# Substitutions in a minibinder against UBC9

The target was the SUMO-conjugating enzyme UBC9.

Target sequence: MSNLVTNRLAQERKDWRKDHPHGFIAKPSTKRDKNGDTVTDLTKWQCAIPGKPDTIWAGASYPLTLEFGNDYPAKPPRVAFPAGFFHPNVYPTGKVCLSILNEDKGWKPSVSIKQILIGVQELLDTPNMSDPAQQDAYDQLRKSKATYEKKVREQARKYGANSGGAGDEIILL

Starting binder sequence: NEEENARIDAIIEALEEIVDAIELRQVALLYRTIAIGERLESEEERRELFREYREHAAEVKAIVDAINEVIRQGIDRQDRNQ

Predicted starting complex, target first:
């Protein structure tokens, strides 16, 4: 079981390193083993998604975590923005609601990490108003597109001005 | 062999950090370009601003593509060593 998960994720990492879309970041986390040595934790990935060009999401890099359980790839990973992330299809916890991440809908074991990240980027500017995950963003988009877009731009400034969840302040200066 | 693959992996990791830093700088530059464009009064000036941005972005993309090709070759060499 864990060998299957680890082998699949090792291949996903190799595929990502060889070819990935510009602006996207996807890196496995690290952890300490019992000897104090740093080792790769393939079950948790620290990612970042650029806002799609020509959208109100542009000019920011949005941090995203992927957590893979023992049932991966039979079941999808948990995909999350930071808690409180403003989007109609993101739960208050940050969990992303998207059909390819739902085992009862569009998830298939063949779905790659690349496809997940691209799909989440597409979701940002194409919210599914038939399946809201948070009331705040859903209500604002439904009631006033202008107010919704203002909140999105405020969030983009946060992740544009402080882009790179790795804390690279040099880019801001 | 294992020593060569470890050295290649260290080089690939360093190059990946460089690419990530470059691409994050491009995101920050786009942010600032958008902010500047919002303050311009002329649509012609905004179009010129974004044309300059796109030319710069294309040059950066070519550099990133070259670095990513080196990374790809390193991975392919590691695969041949397996």
């Amino acid at each position: 079981m864990s060998n299957l998960v680890t082998n699949r994720l090792a291949q996903e990492r190799k595929d990502w390193r060889k070819d990935h879309p510009h602006g996207f970041i996807a890196k496995p986390s690290t952890k300490r083993d019992k000897n104090g040595d740093t080792v790769t934790d393939l079950t948790k990935w620290q990612c970042a998604i650029p806002g799609k060009p020509d959208t109100i999401w542009a000019g920011a890099s949005y941090p995203l975590t992927l957590e893979f359980g023992n049932d991966y790839p039979a079941k999808p990973p948990r995909v999350a923005f930071p808690a409180g992330f403003f989007h109609p299809n993101v739960y208050p916890t940050g969990k992303v609601c998207l059909s390819i991440l739902n085992e009862d809908k569009g998830w298939k074991p063949s779905v790659s990490i690349k496809q997940i990240l691209i799909g989440v980027q597409e979701l940002l500017d194409t919210p599914n108003m038939s399946d809201p995950a948070q009331q705040d963003a859903y209500d604002q988009l439904r009631k006033s597109k202008a107010t919704y877009e203002k909140k999105v731009r405020e969030q983009a400034r946060k992740y544009g001005a402080n882009s790179g969840g790795a804390g690279d302040e040099i880019i801001l200066l | 062999n294992e020593e060569e693959n470890a050295r290649i992996d260290a080089i690939i990791e360093a190059l990946e950090e460089i690419v990530d830093a470059i691409e994050l700088r491009q995101v920050a530059l786009l942010y600032r370009t958008i902010a500047i464009g919002e303050r311009l009064e002329s649509e012609e000036e905004r179009r010129e601003l974004f044309r300059e941005y796109r030319e710069h972005a294309a040059e950066v993309k070519a550099i990133v593509d070259a670095i990513n090709e080196v990374i790809r070759q390193g991975i392919d060499r590691q695969d041949r060593n397996q």

All structures and binding changes came from a model's prediction of each variant's interface, not from measurement.

## A21->L

A21->L left predicted binding essentially unchanged from the starting design, which remained the reference (the best design so far). Neither alanine nor leucine at this helix 1 position made a consistent contact with the target, so the added hydrophobic bulk apparently had nothing to settle against.

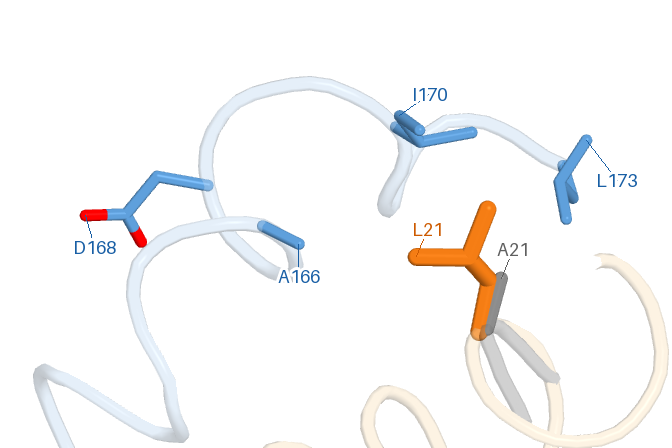
Binder A21->L near target A166, D168, I170 and L173, with the old side chain in gray, the new one in orange and target residues in blue. Dashes in these pictures mark polar contacts in a single prediction; some don't hold up in repeat predictions, and the text doesn't count them.

## Y31->E/D65->Y

The mutant Y31->E/D65->Y ranked worse and was dropped. On helix 1, binder Y31 had rested against target G59 and R157, whereas glutamate touched G59 and G160 and formed no salt bridge with R157. On helix 2, binder D65 had made a hydrogen bond to target H22. Tyrosine found no lasting partner there, and neighboring binder V64 also lost H22. Either substitution, or both, could have caused the decline.

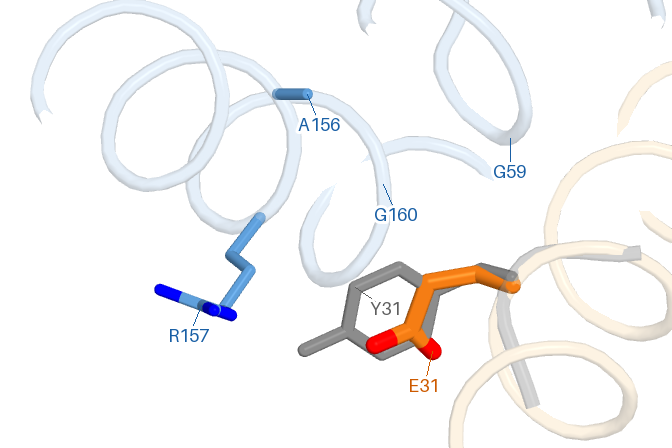
Binder Y31->E with target G59, A156, R157 and G160.

## R72->W

R72->W was predicted to destabilize the complex severely and was not kept. Binder R72, on helix 2, had lain against target K18 and donated a hydrogen bond to its backbone. With tryptophan, the model could not place the binder reliably. A rigid, bulky ring probably could not reproduce the reach and bonding geometry of arginine.

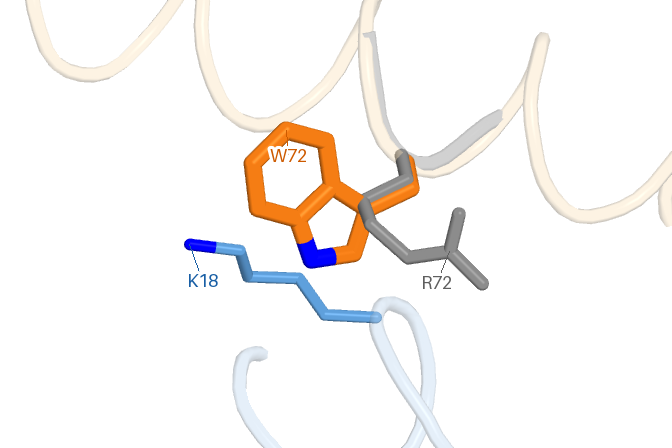
Binder R72->W beside target K18, with the mutant laid onto the reference pose.

## R25->D/L30->F

With R25->D/L30->F, predicted binding was greatly reduced, and the reference stood. Both positions lay on helix 1, where R25 had only grazed target I171 and L30 had sat against target G59. The mutant's docking was too uncertain to give new contacts. Phenylalanine may have crowded the glycine loop, or the charge reversal may have been unfavorable, but the two effects could not be separated.

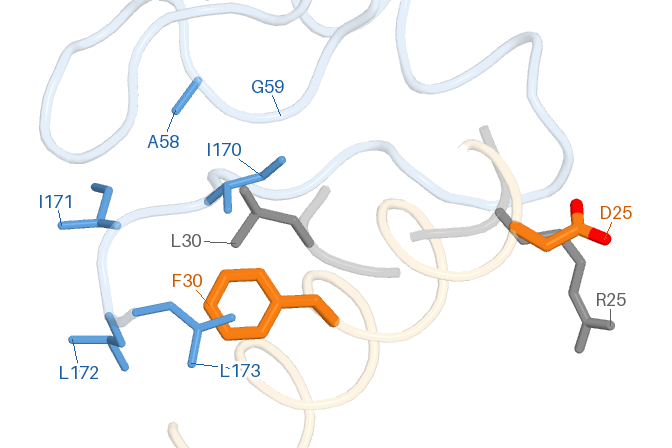
Binder R25->D/L30->F with target A58, G59 and I170 through L173.

## D65->R

The predicted effect of D65->R was negative, so aspartate stayed. Arginine gave up the hydrogen bond to target H22 and made no stable contact of its own. A new salt bridge between binder D79 and target K18 did not compensate. Together with the earlier tyrosine mutant, this suggested that a short hydrogen bond acceptor suited the histidine better than a large side chain did.

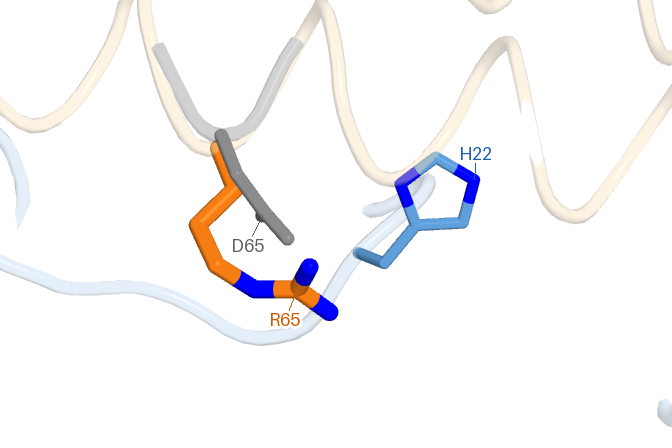
Binder D65->R beside target H22.

## L24->F

L24->F made the design far less likely to bind, by the model, and was discarded. Binder L24, on helix 1, had made a hydrophobic contact with I25 on a target strand, while the mutant had no dependable binding orientation. Since phenylalanine is also hydrophobic, shape was the likely problem: a broad, flat ring may not have fitted where leucine did.

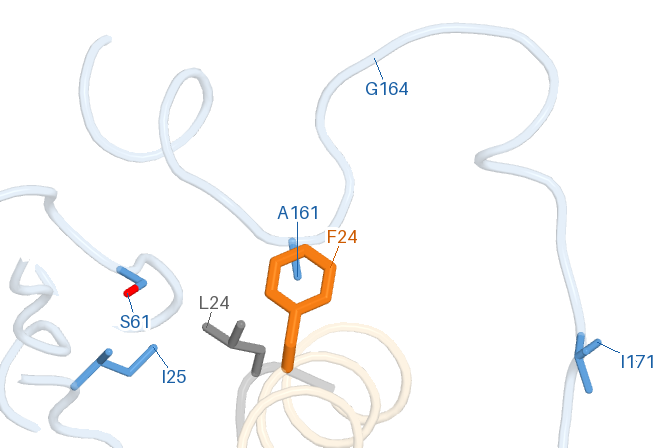
Binder L24->F with target I25, S61, A161, G164 and I171.

## D20->I

D20->I improved predicted binding, and this mutant became the reference. Binder D20, one helical turn from L24, had touched target I25 and formed a salt bridge with target K27. Isoleucine lost the bridge but kept the I25 contact, and binder E13 gained a salt bridge to target R17. A nonpolar side chain was plausibly a better neighbor for I25 than a carboxylate, which is costly to shield from water.

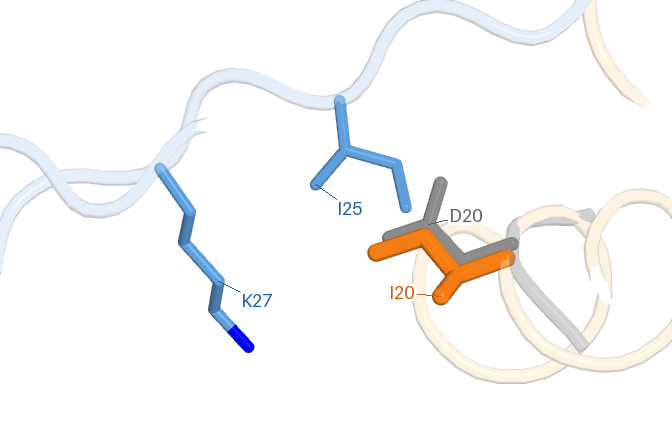
Binder D20->I with target I25 and K27.

## I75->T

I75->T ranked about level with the new reference and was not adopted. Binder I75, on helix 2, had leaned on K14, R17 and K18 of a target helix, and the smaller threonine let go of R17. Binder I12 and I71 picked up that arginine and binder D79 bridged to K18, although binder E23 stopped packing against target H22. The gains may have offset the losses.

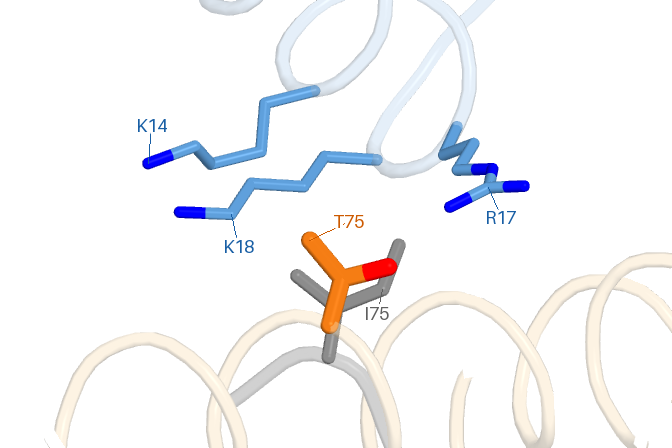
Binder I75->T with target K14, R17 and K18.

## E16->L/L30->E

E16->L/L30->E had a strongly negative predicted effect and was set aside. Binder E16, on helix 1, had both lain along target R17 and formed a salt bridge with it, while binder L30 had covered target G59. No trustworthy arrangement emerged for the mutant. Leucine could not pair with the arginine's charge, and glutamate put a charge where a nonpolar contact had been, so either could have contributed.

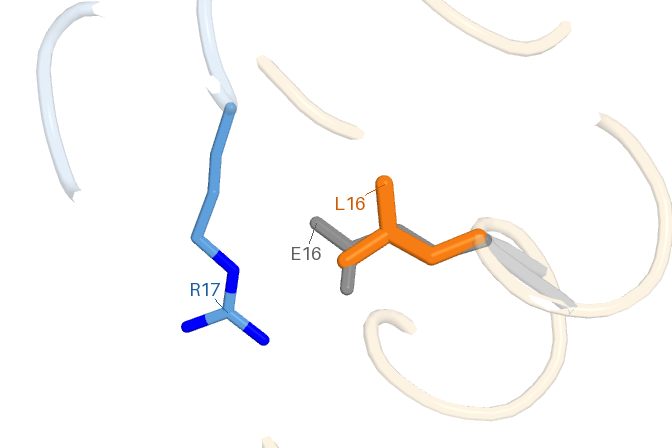
Binder E16->L beside target R17, with the mutant laid onto the reference pose.

## E16->Q

The single substitution E16->Q ranked far worse, and glutamate was retained. Glutamine is nearly the same size but neutral, so it could not preserve the salt bridge to target R17, and the model no longer docked the binder with confidence. This pointed to the negative charge as the important feature. Its loss could also have been enough to explain the preceding double mutant.

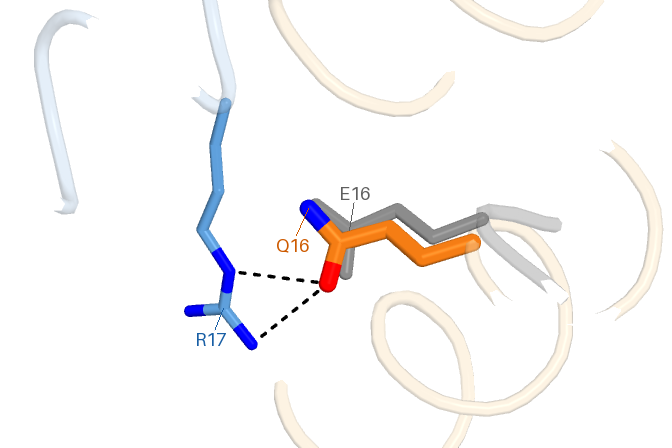
Binder E16->Q beside target R17.

## E17->N

Predicted binding was about the same with E17->N, which was not carried forward. On helix 1, the salt bridge from binder E17 to target K27 became a hydrogen bond, and binder E23 lost its packing against target H22. A neutral polar partner seemed sufficient for this lysine, in contrast to the result one position earlier in the binder.

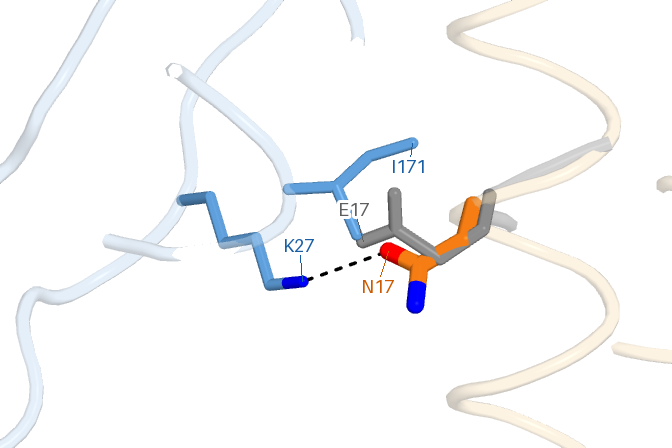
Binder E17->N with target K27 and I171.

## Y31->M/K61->Q

The predicted effect of Y31->M/K61->Q was neutral, leaving the reference in place. Methionine kept tyrosine's contacts with target G59 and R157 and exchanged G160 for A156. On helix 2, glutamine lay against target H22 as lysine had, and added a hydrogen bond. Meanwhile, binder E13 lost salt bridges to target R13 and R17, and binder E23 came away from H22. The pair was tolerated, though opposing effects may have cancelled.

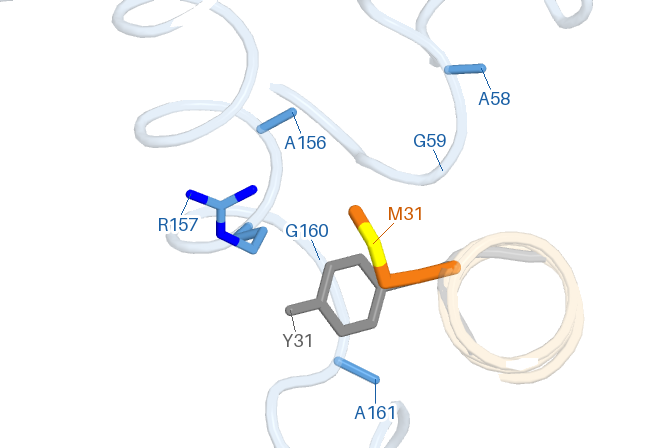
Binder Y31->M with target A58, G59, A156, R157, G160 and A161.

## R25->M/E59->Y

R25->M/E59->Y was about as likely to bind as the reference, by the model, and neither substitution was kept. In the reference, binder R25 touched target A166 and I171, contacts that methionine did not maintain. Binder position 59, on helix 2, had no regular partner before or after, and binder E23 again lost target H22. The contacts of R25 thus appeared dispensable.

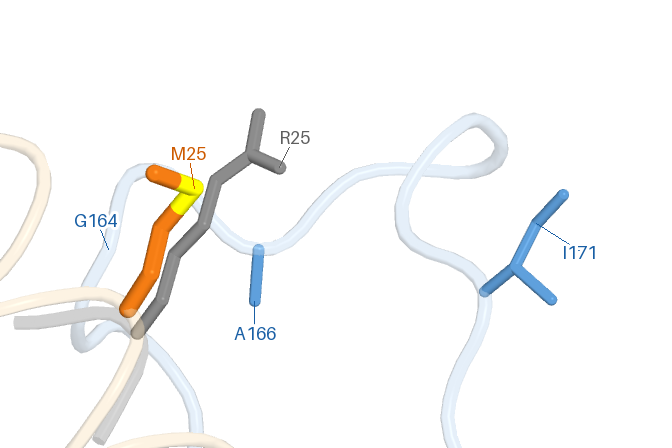
Binder R25->M with target G164, A166 and I171.

## Y31->L

Y31->L made no appreciable difference to the ranking, so tyrosine stayed. Leucine still reached target G59 and G160 but not R157. Binder E13 lost its bridge to target R17, and binder E23 its contact with target H22. Along with the methionine mutant, this suggested that a fairly large hydrophobic side chain could cover these glycines without an aromatic ring.

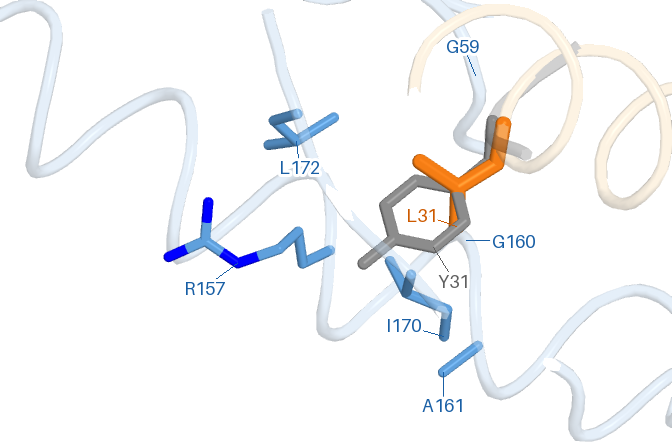
Binder Y31->L with target G59, R157, G160, A161, I170 and L172.

## D9->E/A28->R

D9->E/A28->R was predicted to stabilize the complex, and both helix 1 substitutions joined D20->I in the reference. Binder D9 had formed a salt bridge with target R17, and the longer glutamate reached R13 as well. Binder A28 had scarcely met target G160 and S163, whereas arginine lay against S163 and I171 in the target's C-terminal tail.

Binder L24 also gained a backbone hydrogen bond to target S163, while binder E13 lost its bridges to R13 and R17 and binder E23 lost target H22. Greater reach at either substituted position could explain the gain, but neither was tested alone.

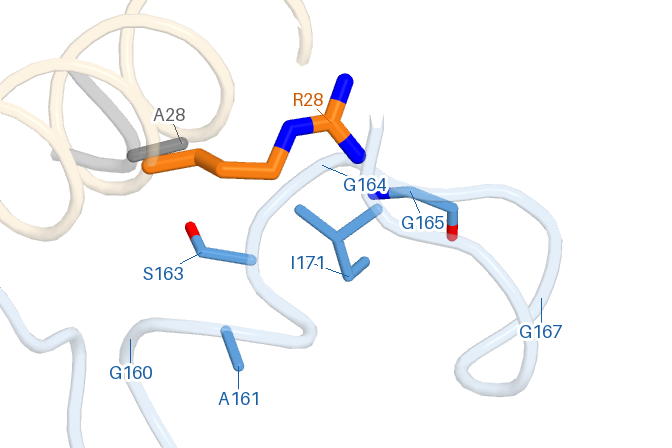
Binder A28->R with target G160, A161, S163, G164, G165, G167 and I171.

## R72->D

R72->D sharply reduced predicted binding and was rejected. Arginine had rested on target K18, but aspartate paired with target R17, and the binder shifted on the target. Binder E9 lost its bridge to R17, and the hydrogen bonds from binder E23 to target G23 and from binder L24 to target S163 disappeared.

New contacts from binder E9, E16 and I20 to target T40, R13 and K27, respectively, did not make up for this. An acid might seem suited to such a basic helix, yet this result and the tryptophan mutant both suggested that arginine's fit against K18 helped hold the binder in position.

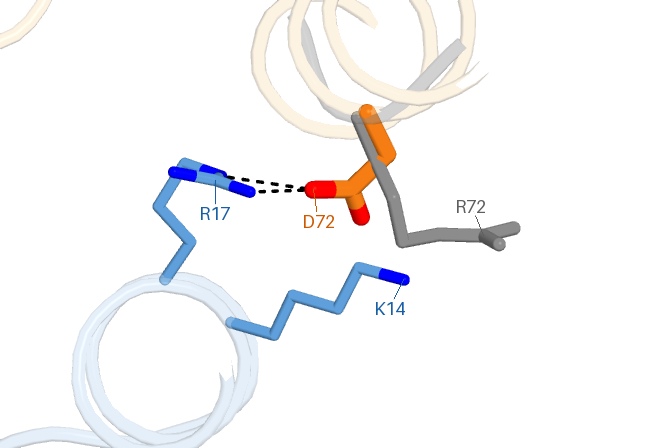
Binder R72->D with target K14 and R17, the reference binder laid onto the mutant's pose.

## E23->A

E23->A ranked better and was taken into the reference. Binder E23, on helix 1, had made a hydrogen bond to the backbone of target G23, which alanine only brushed. Elsewhere, binder L24 gained contacts with target I170 and I171, and binder R28 with target A161. Replacing a long, charged side chain with a small, helix-favoring one may have let the binder sit more snugly against the tail, outweighing the lost bond.

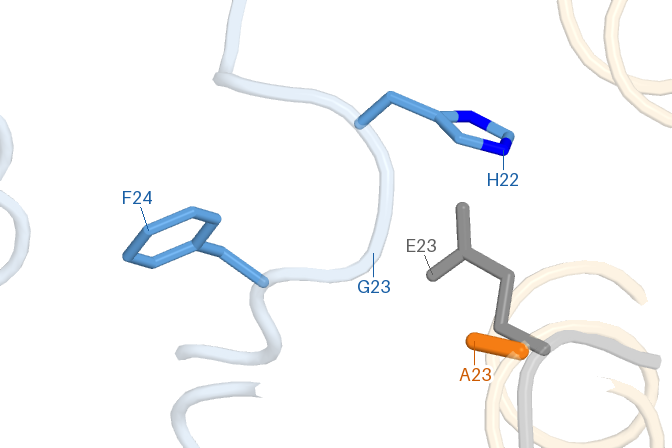
Binder E23->A with target H22, G23 and F24.

## The final design: D9->E/D20->I/E23->A/A28->R

The best design overall carried D9->E/D20->I/E23->A/A28->R. It ranked far better than the starting design, and its interface was predicted with confidence.

Final binder sequence: NEEENARIEAIIEALEEIVIAIALRQVRLLYRTIAIGERLESEEERRELFREYREHAAEVKAIVDAINEVIRQGIDRQDRNQ

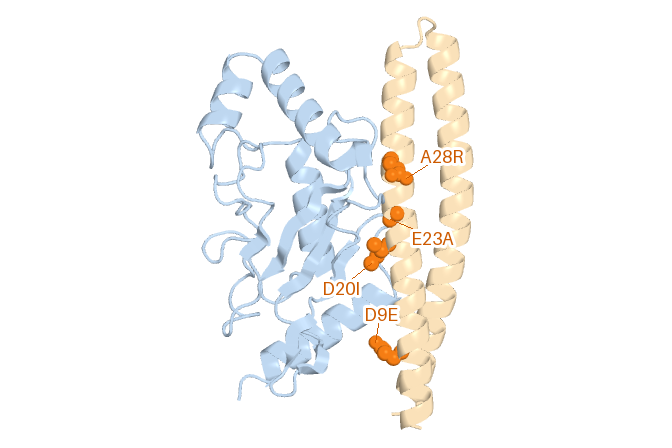
The whole final complex, with the target in pale blue, the binder in pale orange and the side chains that differ from the start as orange spheres.

## What the predictions favored against UBC9

At the target's basic helix, the predictions favored a negative charge at binder position 16, paired with target R17, and arginine at binder position 72, against target K18. Binder E9, D76 and D79 supplied further salt bridges. Near target I25, they favored aliphatic side chains, with isoleucine at binder position 20 and leucine at 24, alongside a small alanine at 23 facing target G23.

Farther along helix 1, binder V27, L30, Y31 and I34 covered the target stretch from A58 to S61, and position 31 also accepted leucine or methionine. Binder R28 reached the target's tail, although its benefit was seen only together with E9. Binder K61 and V64 lay against target H22. Aspartate was preferred at nearby position 65, even though its hydrogen bond was not among the final contacts. Binder positions 17, 21 and 75 tolerated the substitutions tried.

The predictions argued most clearly against neutralizing binder E16, replacing R72 with tryptophan or aspartate, and enlarging L24 to phenylalanine, and less strongly against arginine at 65. Phenylalanine or glutamate at 30, aspartate at 25, glutamate at 31 and tyrosine at 65 appeared only in double mutants that ranked worse, so their individual costs remained uncertain.